Interviewer: The target is a Photobacterium spermine/spermidine acetyltransferase: MDQIITLDVAKKEDVQAVYQLEKRLFGDHCYPAFFIRQAYDCWPAGLFVARKVGEVVGYVLCAPQFTNEASVASEGWILALAVDSSVQGKGVGRQLMQAAMERLSGCEKLWLTVHPNNYAKKLYQQLGFIDVEQENDYFGLDQPRVKMLYVAG

The starting binder is a 120-residue nanobody: EVQLVESGGGLVKPGGSLRLSCAASGFTISDYTLAWFRQAPGKEREFVSAIPGDGSTYYADSVKGRFTISRDNAKNSLYLQMNSLRAEDTAVYYCAAFRAWLWDRSPLYWGQGTLVTVSS

Predicted structure:
């Protein structure tokens, strides 16, 4: 019998579990624990977790973009998405993205970046994101990213 | 100690075929997404193909229809069958292991690479 995957907005006690997932998935390149905690504090409704039998196996982080205007944000970002390979093929990445996009449904535009050769681009394209520009030194020398855009409506 | 060791590279004529292997040791591949990347001289390392644990396959557009990725969890190995090879396929081929099926960062493990040269 296949085990059910559930999605929830993260709670404070999930911060450590998200960090442990990051360590498991990315090793020395994982986000530091303090960043996960600060992201939770800054964007408490923008962190979603996916669970299998209570274990966090995926997450998405999204946030509204702060602008020069003090009014409601019209743009938002998907800042991170990670899913354990052990649960792939069950639609977890799509579900996490959809939750984040729904959370940001008040925004006119949603942004993300992805490595130009990352096959994850196909998921983003299926969700309606399109390539806008490529920055070859986004994270420094030889670390290119494609900036992708979703326009609401 | 974790290792990924590629083999099967060599010189082949255009239109020819070659099969690459990657043997993993120090971990079991069953929960990993395995992938091939390649790097031609003077160019950035680029994605070639990936195969998550469920057997789904993904290919860069430049190799789709010509290359076939496969894995054998019992032998702890990854393979790349390359058919209809072209000069632009000349590169060092690297295998990689990701714990995440969606990644935005480096893989956990890289192999050392095997050279494929496609030349008349």
């Amino acid at each position: 019998m296949d085990q059910i995957i559930t999605l929830d907005v993260a709670k404070k006690e999930d911060v450590q579990a998200v960090y442990q997932l990051e360590k498991r998935l990315f090793g020395d390149h994982c986000y530091p624990a303090f960043f996960i905690r600060q992201a939770y504090d800054c964007w408490p409704a923008g962190l979603f977790v996916a669970r299998k039998v209570g274990e966090v196996v995926g997450y998405v982080l999204c946030a509204p973009q702060f602008t020069n205007e003090a009014s409601v944000a019209s743009e938002g970002w998907i800042l991170a998405l990670a899913v354990d390979s052990s649960v792939q093929g069950k639609g977890v990445g799509r579900q996490l993205m959809q939750a984040a996009m729904e959370r940001l449904s008040g925004c006119e535009k949603l942004w993300l970046t992805v490595h130009p050769n990352n096959y994850a681009k196909k998921l983003y394209q299926q969700l309606g994101f399109i390539d806008v520009e490529q920055e070859n030194d986004y994270f420094g020398l030889d670390q290119p990213r494609v900036k992708m855009l979703y326009v609401a409506g | 100690e974790v290792q990924l060791v590629e083999s099967g590279g060599g010189l082949v004529k255009p239109g020819g075929s070659l099969r690459l292997s990657c043997a993993a040791s120090g971990f079991t591949i069953s929960d990993y997404t395995l992938a091939w990347f390649r790097q031609a001289p003077g160019k950035e390392r680029e994605f070639v193909s990936a195969i998550p644990g469920d057997g789904s396959t993904y290919y860069a557009d430049s190799v789709k229809g010509r290359f076939t990725i496969s894995r054998d969890n019992a032998k702890n190995s990854l393979y790349l069958q390359m058919n209809s090879l072209r000069a632009e396929d000349t590169a060092v081929y690297y295998c990689a292991a990701f714990r995440a099926w969606l990644w935005d960062r480096s893989p956990l493990y890289w192999g050392q690479g095997t050279l494929v040269t496609v030349s008349s």

Where do they meet?

Designer: Mostly along the binder's CDR3 loop, which lies across target Glu22 to Tyr31, Leu81 to Gln88, and the region around Asn118 and Tyr119. Numbering runs sequentially along each chain, without an antibody scheme. All structures and outcomes here come from computational predictions of the interface, not from measurements.

Interviewer: What does Tyr32→Asn do in the binder's CDR1?

Designer: It is predicted to diminish binding. Tyr32 only grazes target Ser85, yet the variant cannot be placed reliably on the target. So faint a contact doesn't explain the loss; perhaps the ring supports the binder's own loops. The starting design remains the incumbent, the best so far and the base for further mutations.

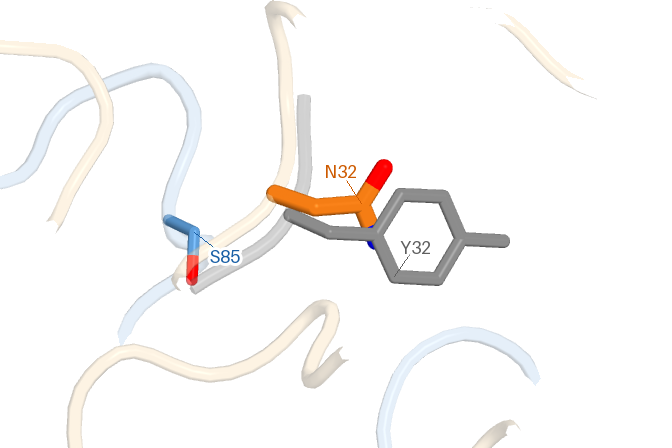
Binder Tyr32→Asn near target Ser85, with the old side chain gray, the new one orange and target residues blue. These views use one predicted model apiece and draw its polar contacts as dashes; the description keeps to bonds found in a majority of the models.

Interviewer: And Tyr59→Trp in CDR2 with Arg99→Phe in CDR3?

Designer: Predicted binding diminishes, and the pose is uncertain. Binder Tyr59 has no consistent target contact, whereas Arg99 forms a salt bridge with target Asp84 and rests against Arg24 and Leu25. Phenylalanine cannot supply that charge, a plausible cause, though the mutations aren't separated.

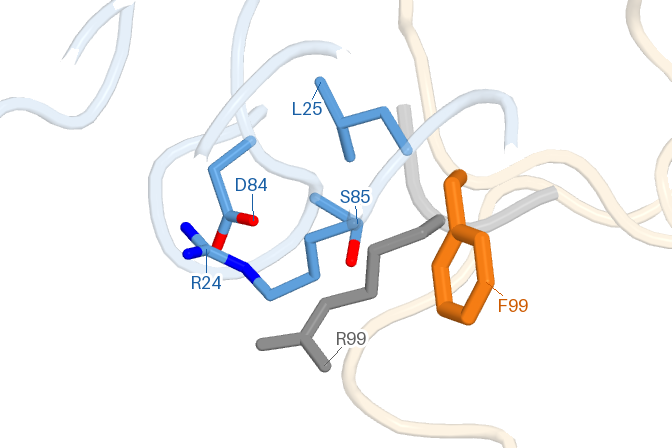
Binder Arg99→Phe among target Arg24, Leu25, Asp84 and Ser85.

Interviewer: What about Asp54→Asn in CDR2 with Ser106→Pro in CDR3?

Designer: This pair is predicted to boost binding, and the variant becomes the incumbent. Asp54 leans on target Gln88, while Asn54 hydrogen-bonds to its backbone. Pro106 touches target His29 as serine does, and neighbouring binder Arg105 gains a hydrogen bond to the His29 backbone, although bonds to target Ser85 are lost. Proline may stiffen the loop usefully, but either mutation could be responsible.

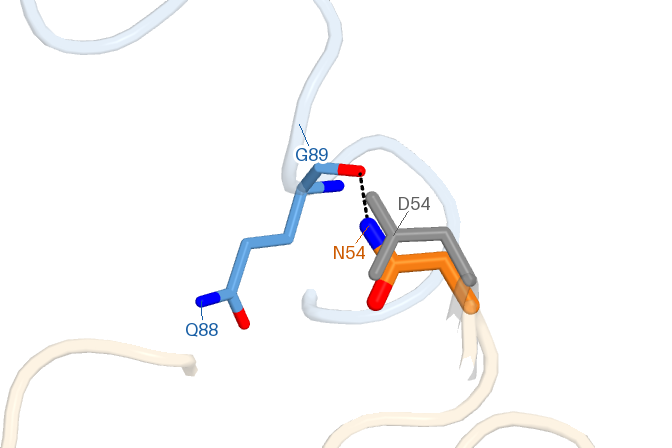
Binder Asp54→Asn beside target Gln88 and Gly89.

Interviewer: How do Phe98→Tyr and Arg99→Ser fare in CDR3?

Designer: They are predicted to diminish binding sharply, leaving no dependable pose. Phe98 hardly reaches target Ser85, so suspicion falls on position 99. Serine, like phenylalanine, cannot form the salt bridge to target Asp84.

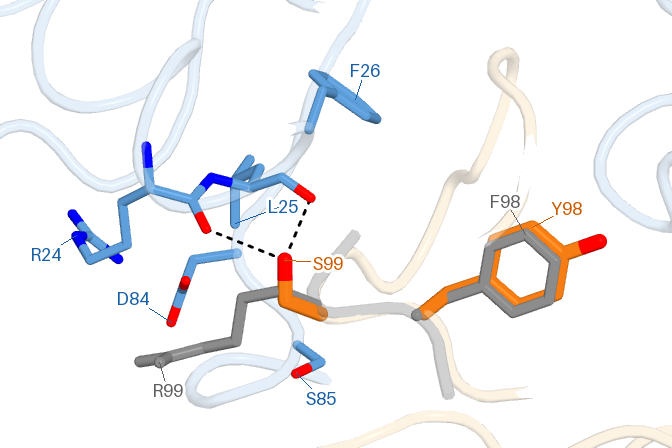
Binder Arg99→Ser and Phe98→Tyr with target Arg24, Leu25, Asp84 and Ser85.

Interviewer: What happens with Leu102→Gln, in the middle of CDR3?

Designer: A boost in binding is predicted, making this the incumbent. Leucine lies against target Leu81 and Ala120. Glutamine keeps the Ala120 contact, adds target Asn118 and hydrogen-bonds to the Leu81 backbone. That suggests this spot has polar groups that a purely hydrophobic side chain leaves unsatisfied.

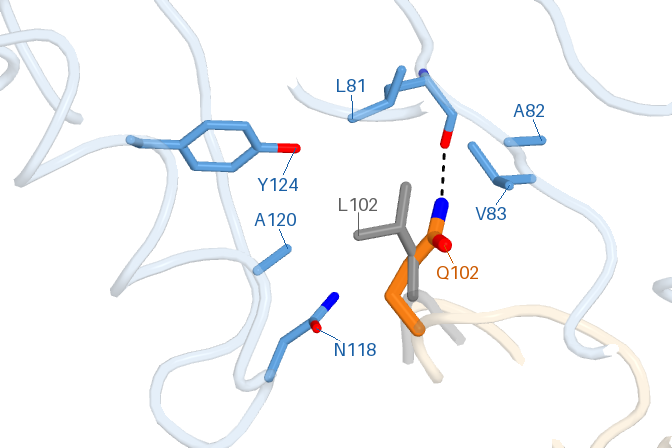
Binder Leu102→Gln among target Leu81, Asn118 and Ala120.

Interviewer: And Pro52→Phe in CDR2 with Gln102→Asp?

Designer: Together they are predicted to boost binding, and both pass into the incumbent. Phe52 meets target Gln88 and Tyr119, as proline does, but offers a larger surface. Asp102 trades the bond to target Leu81 for one to Asn118. Elsewhere, binder Trp101 gains contact with target Leu81, while binder Thr33 loses its bond to target Ser85. Neither mutation can take sole credit.

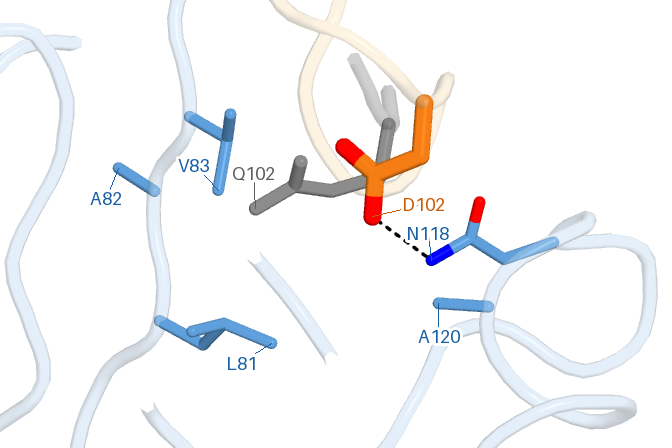
Binder Gln102→Asp among target Leu81, Asn118 and Ala120.

Interviewer: What of Phe52→Leu with Arg105→Leu in CDR3?

Designer: Binding is predicted to diminish greatly, and no convincing complex emerges. Arg105 forms a salt bridge with target Glu22, lies against Phe26 and Tyr31, and bonds to the His29 backbone. Leucine can make neither polar interaction. Removing the Phe52 ring from target Gln88 and Tyr119 may cost something too.

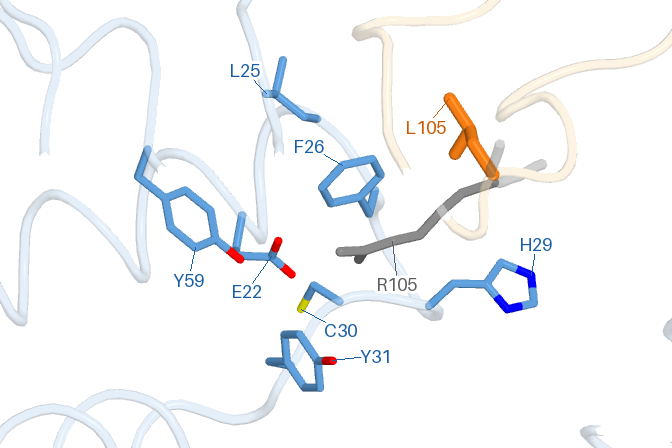
Binder Arg105→Leu with target Glu22, Phe26, His29 and Tyr31.

Interviewer: How about Asp104→Leu and Leu108→Tyr, both in CDR3?

Designer: They strongly diminish predicted binding, with the pose left unresolved. In the incumbent, Asp104 pairs with the charge of target Arg145 and hydrogen-bonds to Asn118 and the His115 backbone, which a leucine side chain cannot do. Leu108 rests on target Leu25 and Phe26, where tyrosine might be too bulky. Either could explain the loss.

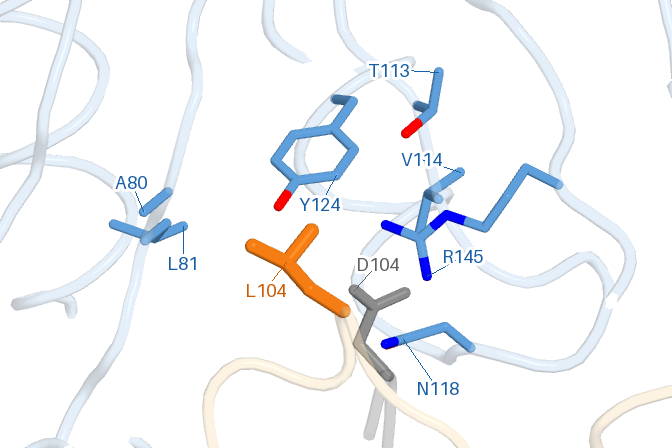
Binder Asp104→Leu near target Val114, Asn118 and Arg145.

Interviewer: And Asp102→Leu with Asp104→Asn?

Designer: This variant is predicted to diminish binding severely. Leu102 regains contact with target Leu81 but gives up the bond to Asn118. Asn104 has only a backbone hydrogen bond to target Arg145, losing the salt bridge and the bonds to His115 and Asn118. Since asparagine is about the size of aspartate, charge probably matters, though both positions lose it together.

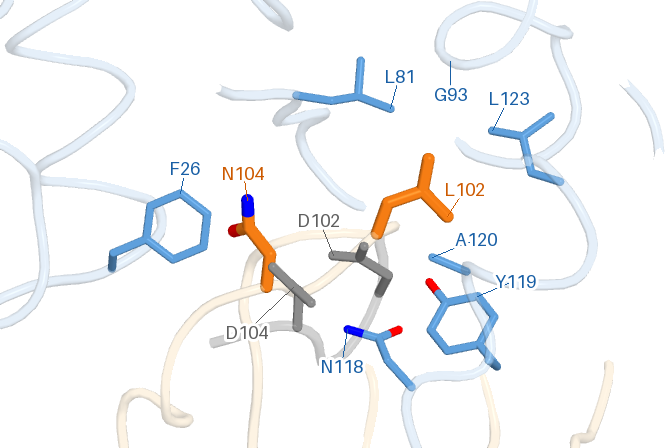
Binder Asp104→Asn and Asp102→Leu with target Leu81, Asn118 and Ala120.

Interviewer: What follows from Asp31→Asn in CDR1 with Arg105→Ile?

Designer: Much diminished binding is the prediction, without a trustworthy placement. Binder Asp31 touches target Ser86 and bonds to Ser85 through its own backbone, which asparagine could also do. Isoleucine cannot replace arginine's salt bridge to target Glu22, making it the likelier cause.

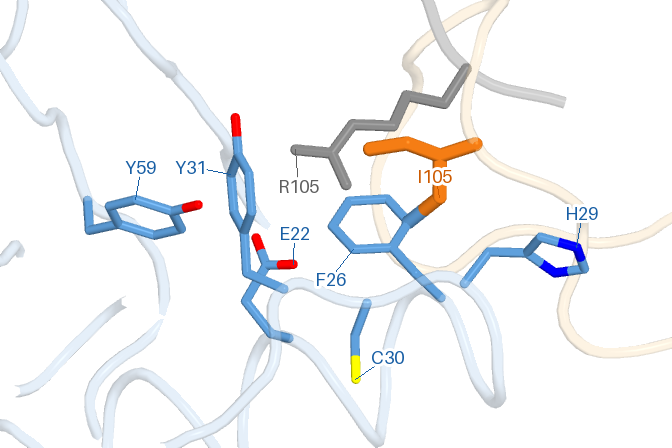
Binder Arg105→Ile with target Glu22, Phe26, His29 and Tyr31.

Interviewer: And Asn54→Gln with Arg105→Phe?

Designer: Modelled binding diminishes steeply, and the binder finds no clear position. Asn54 only skims target Gln88 and Gly89 in the incumbent. A ring at 105 might seem suited to target Phe26 and Tyr31, but the result suggests that it cannot stand in for arginine's charge and hydrogen bonding.

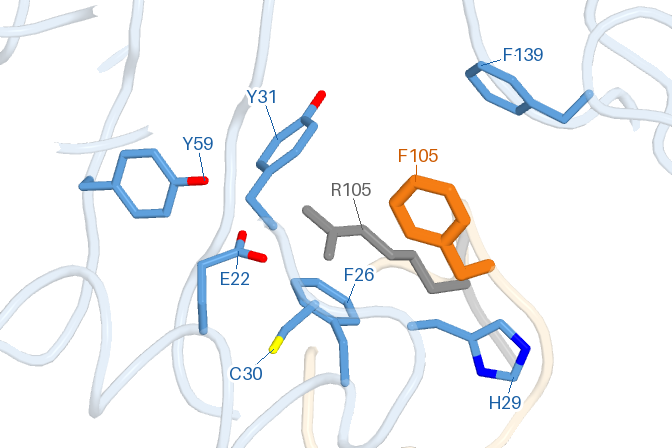
Binder Arg105→Phe with target Glu22, Phe26, His29 and Tyr31.

Interviewer: What about Asp102→Gln with its neighbour Trp103→Thr?

Designer: The pair is predicted to diminish binding by a wide margin. Gln102 bonds to the target Leu81 backbone instead of Asn118. Thr103 keeps a backbone bond to target Asn118 and contact with Tyr119, but loses tryptophan's packing against Asn118 and its bond to the Asn117 backbone. Glutamine serves well in an earlier incumbent, so the missing tryptophan may matter more.

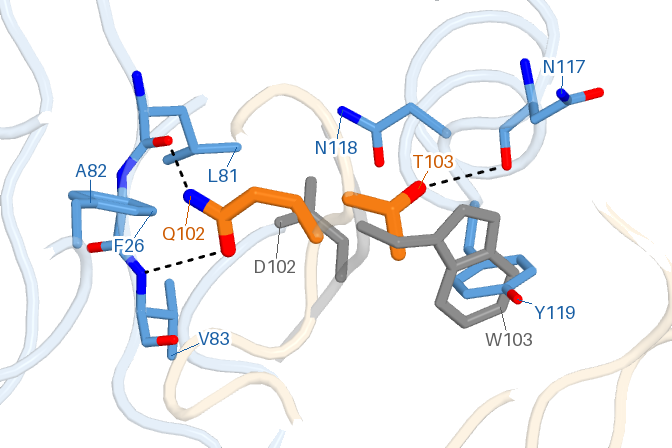
Binder Asp102→Gln and Trp103→Thr with target Leu81, Asn117, Asn118 and Tyr119.

Interviewer: What does Arg105→Thr do alone?

Designer: It is predicted to diminish binding heavily, and no reliable pose remains. Threonine is uncharged and presumably too short to span target Glu22, Phe26, His29 and Tyr31. This variant isolates position 105, supporting the inference that losing arginine also hurts the paired variants.

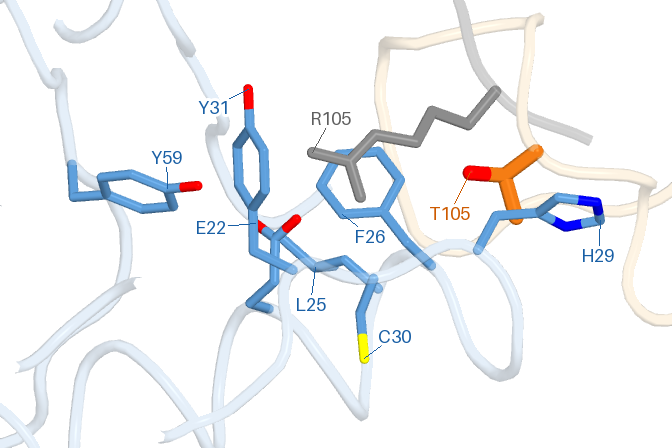
Binder Arg105→Thr with target Glu22, Phe26, His29 and Tyr31.

Interviewer: And Asn54→Asp?

Designer: Predicted binding is essentially unchanged, so the incumbent keeps asparagine. Either residue merely brushes target Gln88 and Gly89. This hints that Pro106 drives the earlier paired gain, but Asn54 has a hydrogen bond in that variant that it lacks here, so the comparison is imperfect.

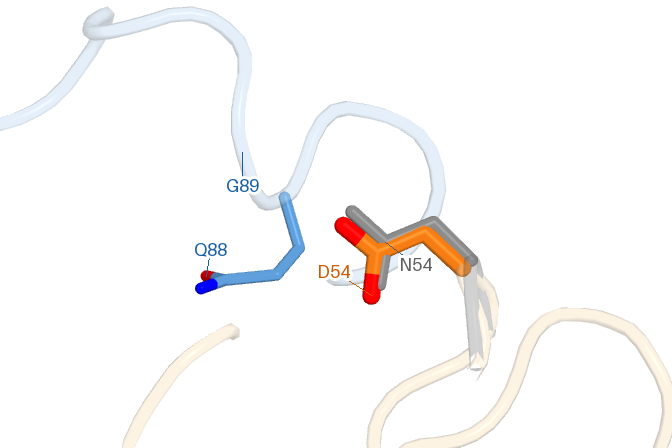
Binder Asn54→Asp beside target Gln88 and Gly89.

Interviewer: How does Leu108→Gly fare?

Designer: It greatly diminishes predicted binding. Leucine covers target Leu25 and Phe26, while glycine makes no lasting contact. Binder Asp102 also loses its hold on target Asn118, so leucine may both bury a hydrophobic patch and steady the rest of the loop.

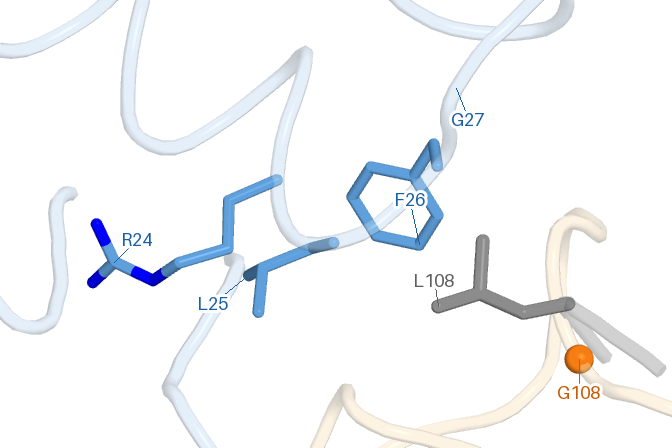
Binder Leu108→Gly beside target Leu25 and Phe26.

Interviewer: And Phe98→Leu with Ala100→Thr in CDR3?

Designer: These are predicted to diminish binding. Position 98 stays marginal to target Ser85. Ala100 touches target Leu25 and Phe26; threonine drops Leu25 and bonds to the target Val83 backbone, while binder Trp101 loses its own backbone bond to Val83. The new bond may displace a more useful one, though Leu98 could contribute.

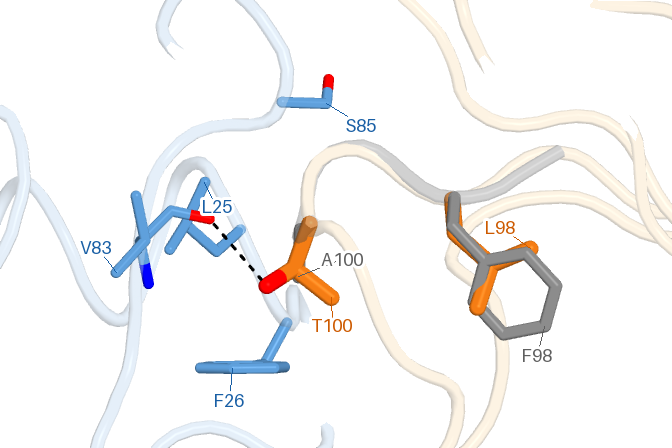
Binder Ala100→Thr and Phe98→Leu with target Leu25, Phe26, Val83 and Ser85.

Interviewer: Which variant ranks highest overall?

Designer: The incumbent carrying Pro52→Phe, Asp54→Asn, Leu102→Asp and Ser106→Pro. Together these are predicted to boost binding greatly over the start, with a confidently modelled interface. Its sequence is: EVQLVESGGGLVKPGGSLRLSCAASGFTISDYTLAWFRQAPGKEREFVSAIFGNGSTYYADSVKGRFTISRDNAKNSLYLQMNSLRAEDTAVYYCAAFRAWDWDRPPLYWGQGTLVTVSS

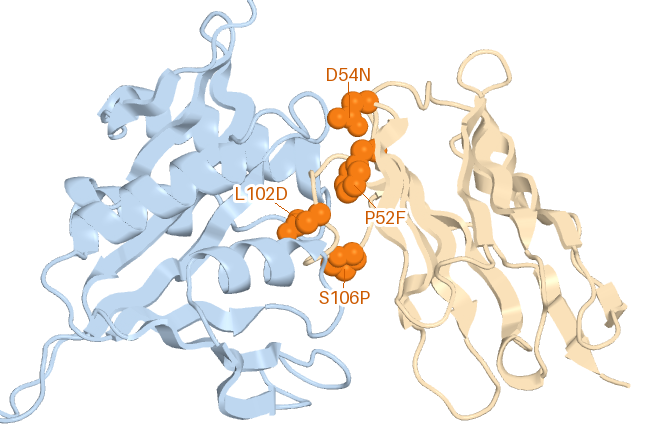
The whole complex, with the target pale blue, the binder pale orange and side chains that differ from the start as orange spheres.

Interviewer: So what does this target want from a binder?

Designer: The predictions favor a CDR3 that matches the target's charges and covers its hydrophobic patches. Single mutations make the clearest cases: arginine at binder 105, facing target Glu22 and the nearby rings; leucine at 108, over target Leu25 and Phe26; and a hydrogen-bonding side chain at 102, near target Asn118, where the best design has aspartate.

Paired mutations suggest keeping binder Arg99 for target Asp84, Asp104 for target Arg145, Trp103 against target Asn118 and Tyr119, and a small alanine at 100. Binder Trp101 looks central, reaching target Leu81, Val83 and Tyr119, but no variant changes it. Binder Phe52 and Pro106 accompany predicted gains, while position 54 accepts asparagine or aspartate.

The predictions argue against neutralizing the loop's charged residues, shrinking binder Trp103 or Leu108, or assuming that a residue with little target contact, such as binder Tyr32, is free to change.